# Nanobody design review: molybdopterin synthase sulfur carrier subunit

The target was a bacterial molybdopterin synthase sulfur carrier subunit.

Target sequence: MPIKIEIPTPMREITAGASHVTVTGSTVKEALADLVRQYPAIEVKLFNDGKLRQYINIFLNDEDIRYLDDLDTQVKDGELVALIPAVSGG

Starting nanobody, numbered sequentially along the chain: DVQLVESGGGLVQPGGSLRLSCAASESTFSEKIMAWYRQGPGEQRELVAVIFPGGSTVYADSVKGRFTISRDNAKNMVYLLMSNLRPEDTAVYYCNRLAGEPWGQGTQVTVSS

The predicted pose of the binder on its target:
């Protein structure tokens, strides 16, 4: 089930310049795991010590997954998962 | 630092099975996303399987249906049950938290007739 992850500009050097990566999976967690499999260097940009970094916001289409089922949020074929780093507030 | 001790590897025939174990020495283990990785000869370490704190799992396509990751939070253990092993599964297997350091020594799995 192909879905796409939109890669934020600061991370595109890791994805060889790609703004979108096609991944397989039916949940946000599966999509992220497949992204890390394809581009291992992105793992440390998204996670720290076994947890998703708090400054990484993840949107399914236009909605923040924190208002859905977080990483368990289901993703349908053709939907877009966007990775949006928050500006550091401190 | 967290200590990670992988065990259970060995030499096995194609089609065989092995169960890998990973002992973690971390008090917050139950809150961590844990994973198994592997590194074959001359290859980069690659993610094989992931298990989340709530028990849900994700697998690389190359091992889906053949490998099963599990965890025992009471014992701070992670396991990888490998079945129907193939020569291309030959690698050193490591466990860790996603984006965690340091790494353990790993455990060698060799699939050869």

Every structure and binding effect described here was predicted by computation, not measured.

## Step 1

The binder received Glu31→Asp + Val50→Ser + Phe52→Leu. Glu31 in CDR1 had formed a salt bridge with target Lys51. In CDR2, Phe52 had rested against target Lys29, while Val50 had no consistent partner.

Computed binding fell sharply, and the starting design remained the incumbent. No reliable pose emerged. The shorter aspartate may have strained the salt bridge, but its effect was not isolated.

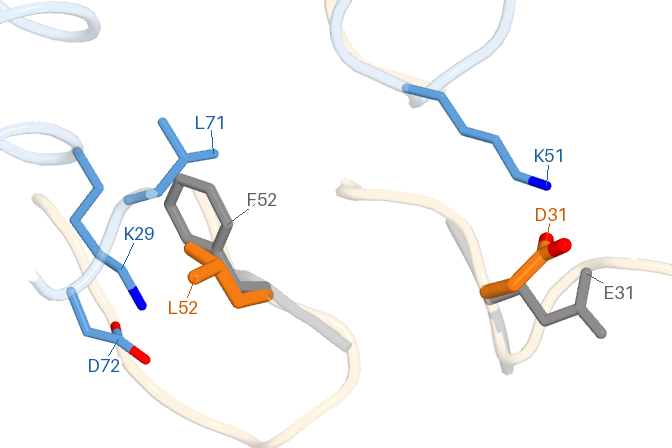
Phe52→Leu and Glu31→Asp overlaid on the incumbent's pose near target Lys29 and Lys51, with old side chains gray, new ones orange and target residues blue. Throughout, dashed lines are the polar contacts of just the one model drawn; only those that persist from model to model count as bonds in the text.

## Step 2

Phe52→Arg + Arg97→Pro + Leu98→Thr reached into CDR3. Phe52 had touched target Lys29, Arg97 had paired with target Asp49, and Leu98 had lain against target Phe47.

The calculation strongly disfavored the set and could not place the binder confidently. Arginine may have repelled target Lys29, or proline may have distorted CDR3.

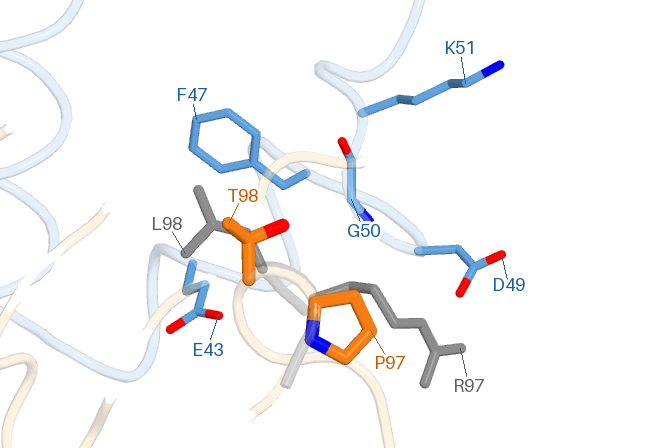
Leu98→Thr and Arg97→Pro on the incumbent's pose, near target Phe47 and Asp49.

## Step 3

Lys32→Ser + Ser56→Asn + Arg97→Val replaced both salt-bridge partners of target Asp49, along with the serine hydrogen-bonded to target Lys29.

This was a much poorer predicted binder, with no dependable pose. Removing two positive charges at once plausibly left the aspartate poorly compensated.

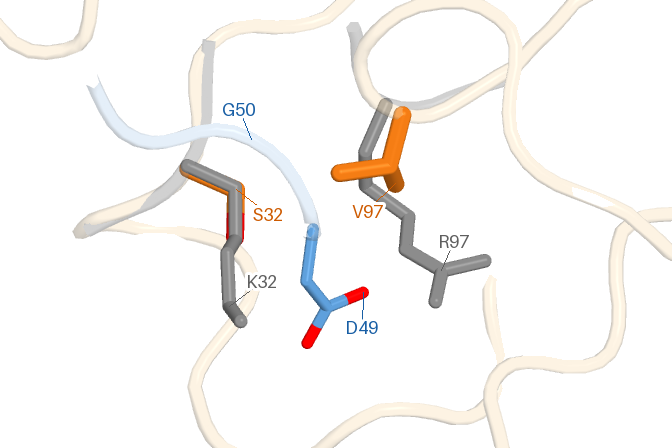
Arg97→Val and Lys32→Ser on the incumbent's pose, beside target Asp49 and Gly50.

## Step 4

Ile33→Gln altered a CDR1 residue that had packed against target Phe47 and Gly50 and shared a backbone hydrogen bond with the latter.

The change was predicted to be very harmful. Its contacts were unresolved, but a polar amide probably suited the greasy surface of target Phe47 poorly.

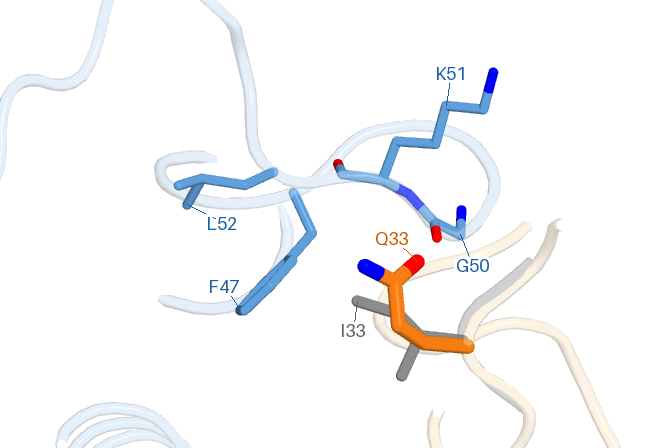
Ile33→Gln on the incumbent's pose, near target Phe47 and Gly50.

## Step 5

Ile33→Tyr put an aromatic ring at the same contact with target Phe47 and Gly50.

Computed binding dropped steeply, and the pose became uncertain. The larger side chain may not have fitted with the surrounding binder residues as they stood.

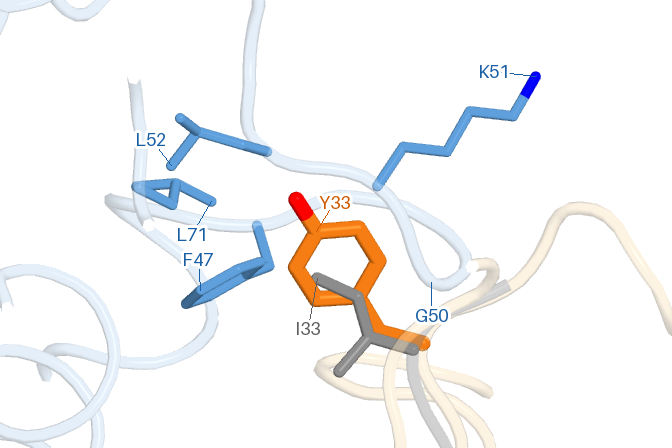
Ile33→Tyr with target Phe47, Gly50 and Leu71.

## Step 6

Ile33→Val + Phe52→Leu + Arg97→Ser shrank the side chains facing target Phe47, Lys29 and Asp49, respectively.

The variant was heavily disfavored by the calculation and had no trustworthy placement. Trimming all three loops may have removed too much contact surface.

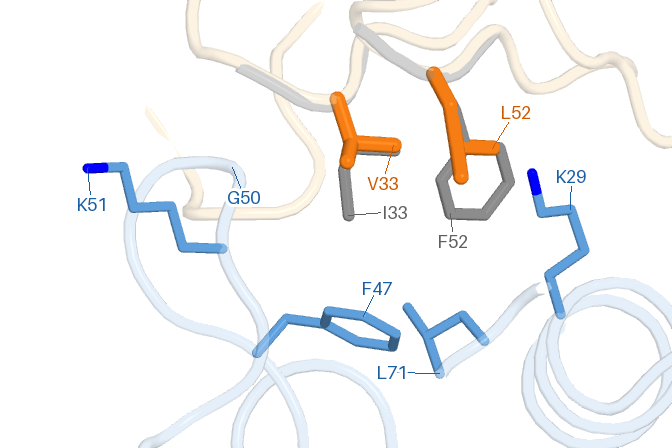
Ile33→Val and Phe52→Leu on the incumbent's pose, near target Lys29 and Phe47.

## Step 7

Next came Lys32→His + Val58→Ile + Ala99→Asp. Lys32 had paired with target Asp49, Val58 had touched the target helix at Lys29, Glu30 and Ala33, and Ala99 had nestled against target Glu43, Val44 and Phe47.

Predicted binding was far weaker, with no clear pose. A new carboxylate close to target Glu43 and Asp49 was a plausible source of repulsion.

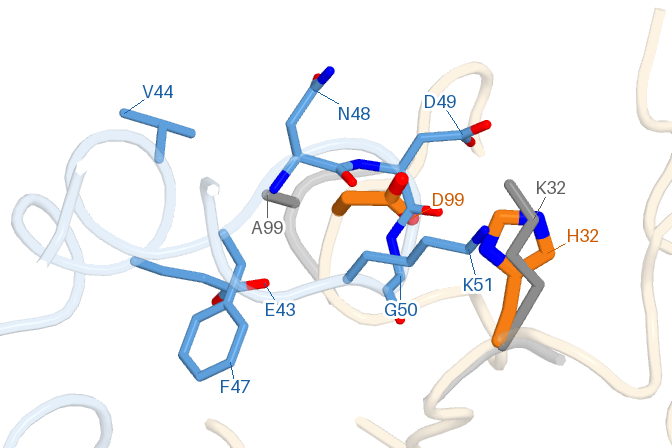
Ala99→Asp and Lys32→His on the incumbent's pose, near target Glu43 and Asp49.

## Step 8

Ser56→Arg replaced the CDR2 serine that had hydrogen-bonded to target Lys29.

This alone sent computed binding far down. No convincing complex was modelled, although a long cationic side chain could have been repelled by that lysine.

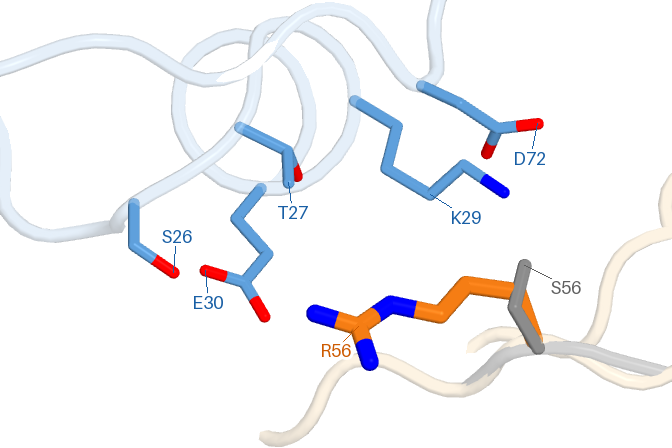
Ser56→Arg on the incumbent's pose, beside target Lys29 and Glu30.

## Step 9

Glu31→Gln + Arg97→Gly + Ala99→Gly changed residues that had formed salt bridges with target Lys51 and Asp49 and packed against target Glu43, Val44 and Phe47.

The result was a far poorer predicted binder whose position was unsettled. Two lost charge pairs and a more flexible CDR3 may have been too costly together.

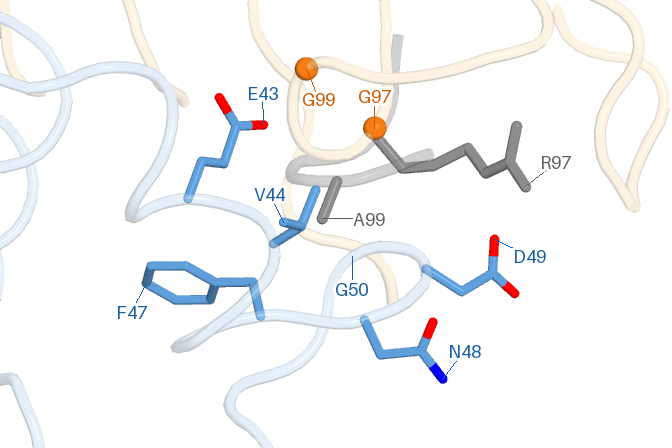
Ala99→Gly and Arg97→Gly on the incumbent's pose, near target Glu43 and Asp49.

## Step 10

Arg97→Lys + Leu98→His + Ala99→Tyr rewrote the CDR3 stretch that had covered target Phe47 and made backbone hydrogen bonds with target Asp49 and Gly50.

The trio was predicted to be severely harmful, and its contacts could not be assigned. Tyrosine was possibly too bulky for the space alanine had occupied.

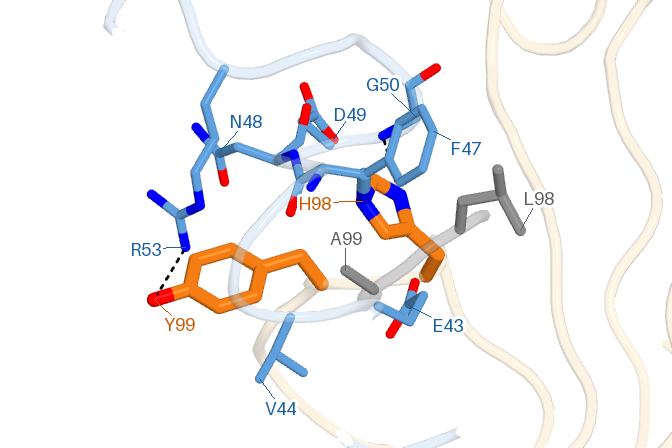
Ala99→Tyr and Leu98→His with target Glu43, Val44 and Phe47.

## Step 11

Glu31→Asp + Val58→Ile + Ala99→Ser made conservative swaps at contacts with target Lys51, Ala33 and Phe47, respectively.

Computed binding went down substantially, leaving no reliable pose to explain why. Both Asp31 and Ile58 had appeared in earlier disfavored sets, but neither was tested alone.

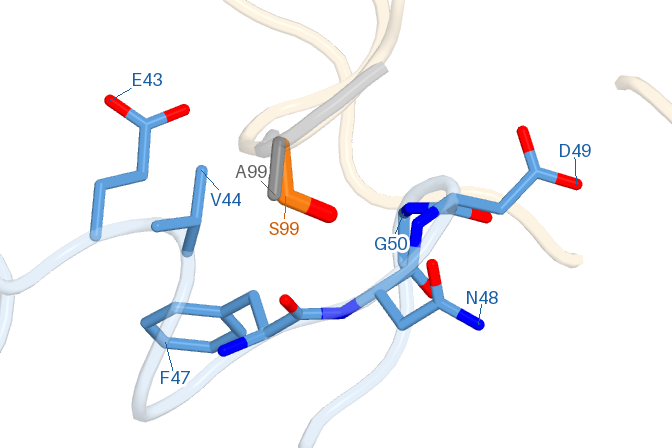
Ala99→Ser on the incumbent's pose, near target Glu43 and Phe47.

## Step 12

Ile33→Tyr + Phe52→Leu + Arg97→Tyr again drew on the starting design. Ile33 had contacted target Phe47 and Gly50, Phe52 target Lys29, and Arg97 target Asp49 and Gly50.

The calculation favored this combination, which became the incumbent. Tyr33 kept the target Phe47 contact and Gly50 backbone bond, and added packing and a hydrogen bond to the backbone at target Lys29. Leu52 spread across target Lys29, Glu30 and Ala33, while Tyr97 lay against target Asp49 without a salt bridge. Nearby, Ser56 switched its hydrogen bond to target Glu30, and the Pro53 backbone bonded to target Lys29.

Tyr33 alone had been strongly disfavored, so its effect depended on one or both companions. Perhaps the smaller Leu52 made room for the ring.

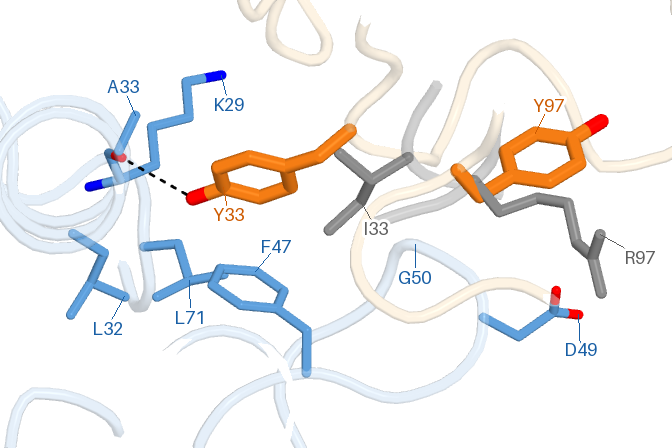
Ile33→Tyr and Arg97→Tyr with target Lys29, Phe47 and Asp49.

## Step 13

Leu52→Ile + Tyr97→Phe + Ala99→Gly followed. Leu52 had touched target Lys29, Glu30 and Ala33, Tyr97 target Asp49, and Ala99 target Glu43, Val44 and Phe47.

Computed binding went up, and all three changes were carried forward. Ile52 gave up target Ala33, while Phe97 added target Gly50. Gly99 lost alanine's packing but kept its backbone hydrogen bonds to target Glu43 and Asp49. CDR3 may have settled more closely onto the target loop, though no single change could be credited.

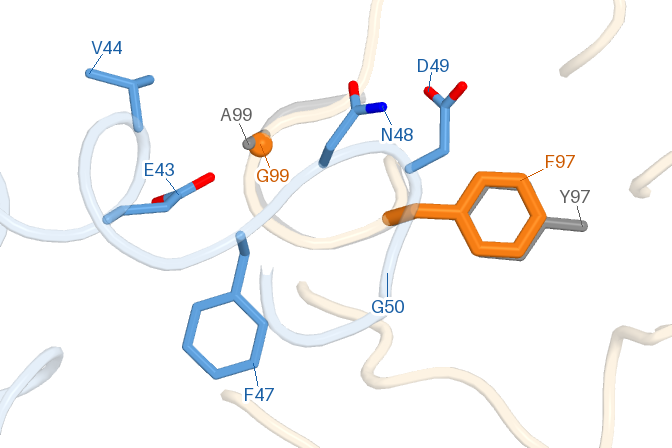
Ala99→Gly and Tyr97→Phe with target Glu43, Asp49 and Gly50.

## Step 14

Tyr33→Lys + Phe97→Ile + Gly100→Pro involved CDR1 and CDR3. Tyr33 had spanned target Lys29, Ala33, Phe47 and Gly50, Phe97 had covered target Asp49 and Gly50, and Gly100 had only grazed that aspartate.

This much poorer predicted binder lacked a credible pose and was dropped. Lysine may have repelled target Lys29, and proline may have bent CDR3 unfavorably.

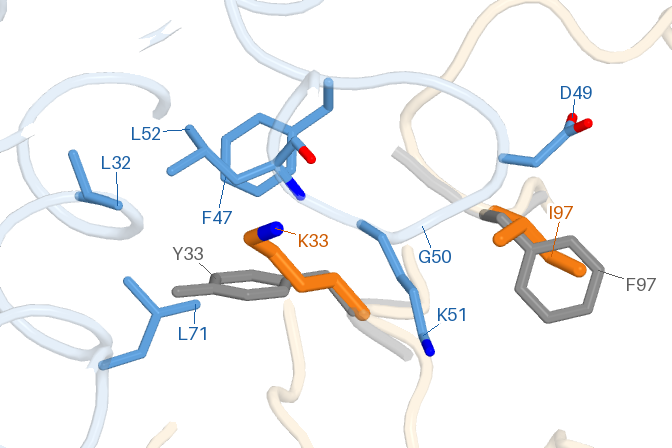
Tyr33→Lys and Phe97→Ile on the incumbent's pose, near target Phe47 and Asp49.

## Step 15

Tyr33→Asn + Ile52→Leu + Pro53→Phe altered three residues gathered around target Lys29, which Pro53 had engaged through its backbone.

The set was predicted to be highly harmful, so the incumbent stayed. The modelled binder moved elsewhere: Asn33 hydrogen-bonded to target Glu6, Leu52 met target Phe59, Asp62 and Ile84, and Phe53 met target Asn61 and Asp62. Since leucine had been accommodated in step 12, the other two changes were likelier causes.

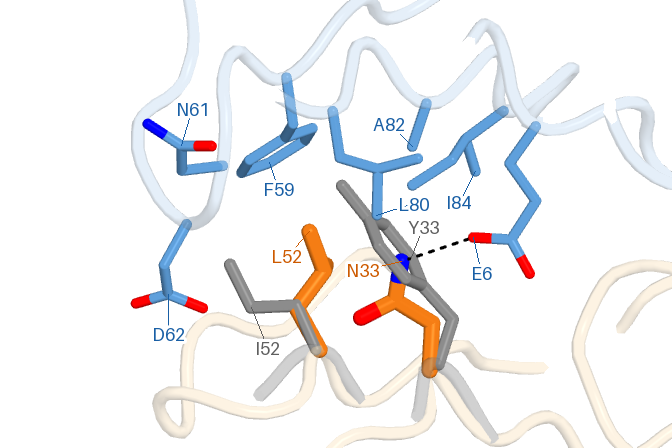
Tyr33→Asn and Ile52→Leu near target Glu6, Phe59 and Asp62, with the old binder laid onto the new pose.

## Step 16

Ser56→His + Val58→Arg + Tyr59→Trp enlarged three CDR2 side chains. Ser56 had hydrogen-bonded to target Glu30, Val58 had sat against target Ala33 and Arg37, and Tyr59 had brushed that arginine.

The calculation strongly disfavored the variant, and it was not kept. His56 preserved the hydrogen bond, Arg58 gained salt bridges with target Glu30 and Asp34, and Trp59 remained peripheral. However, Gly99 lost its backbone bond to target Asp49. That loss may have mattered, but the contacts did not fully explain so large a decline.

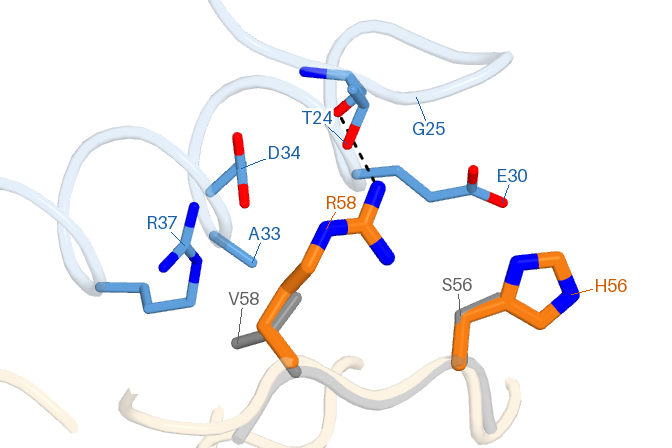
Val58→Arg and Ser56→His with target Glu30, Asp34 and Arg37.

## Step 17

Ser56→Tyr changed only the serine that had touched and hydrogen-bonded to target Glu30.

It gave a better predicted binder and a new incumbent. Tyr56 packed against target Glu30 without the hydrogen bond, and Pro53 lost its backbone bond to target Lys29. The ring's broad surface presumably outweighed those polar contacts.

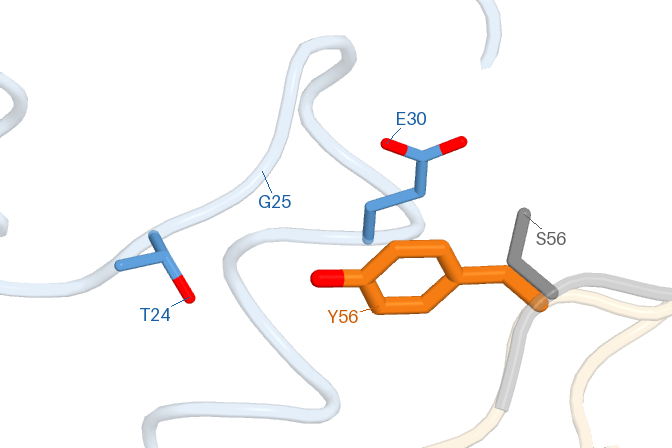
Ser56→Tyr with target Thr24, Gly25 and Glu30.

## The resulting design

The step 17 design was the best overall, with a confidently modelled interface and far better computed binding than the start. It carried Ile33→Tyr + Phe52→Ile + Ser56→Tyr + Arg97→Phe + Ala99→Gly.

Final sequence: DVQLVESGGGLVQPGGSLRLSCAASESTFSEKYMAWYRQGPGEQRELVAVIIPGGYTVYADSVKGRFTISRDNAKNMVYLLMSNLRPEDTAVYYCNFLGGEPWGQGTQVTVSS

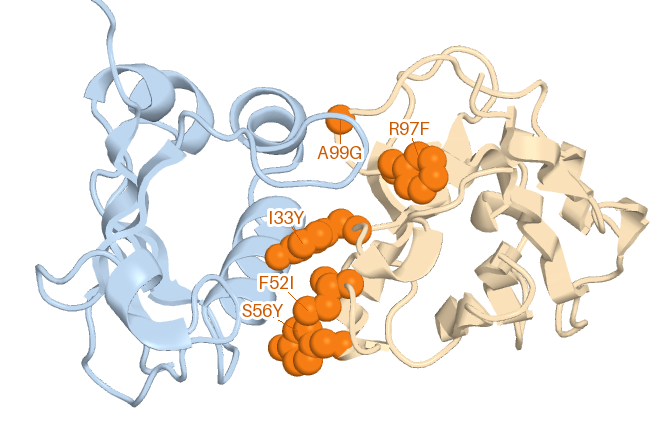
The whole final complex, with the target pale blue, the binder pale orange and side chains differing from the start as orange spheres.

## What this target wants

The predictions favored a binder spanning the target's Lys29–Arg37 helix and Phe47–Lys51 loop. Binder Tyr33 linked the two, but was favored only alongside an aliphatic residue at 52 and an aromatic one at 97. Against the helix, the preferred design used uncharged packing from Ile52, Tyr56 and Val58.

At the loop, binder positions 33, 98 and 99 made backbone hydrogen bonds to target Asp49 or Gly50, with leucine at 98 and a tiny glycine or alanine at 99. Binder Glu31 and Lys32 stayed in every favored design, whereas the Arg97 salt bridge was replaceable. Framework Tyr37, Leu47 and Asp61 contacted target Glu43, Val36 and Arg37, respectively, but were never varied.

The clearest changes to avoid, each computed singly in the starting design, were Ile33→Gln, Ser56→Arg and an unaccompanied Ile33→Tyr. Proline in CDR3, bulk or charge at binder position 99, and arginine at 58 were disfavored only in combinations, making those warnings less certain. Extra salt bridges did not guarantee better predicted binding.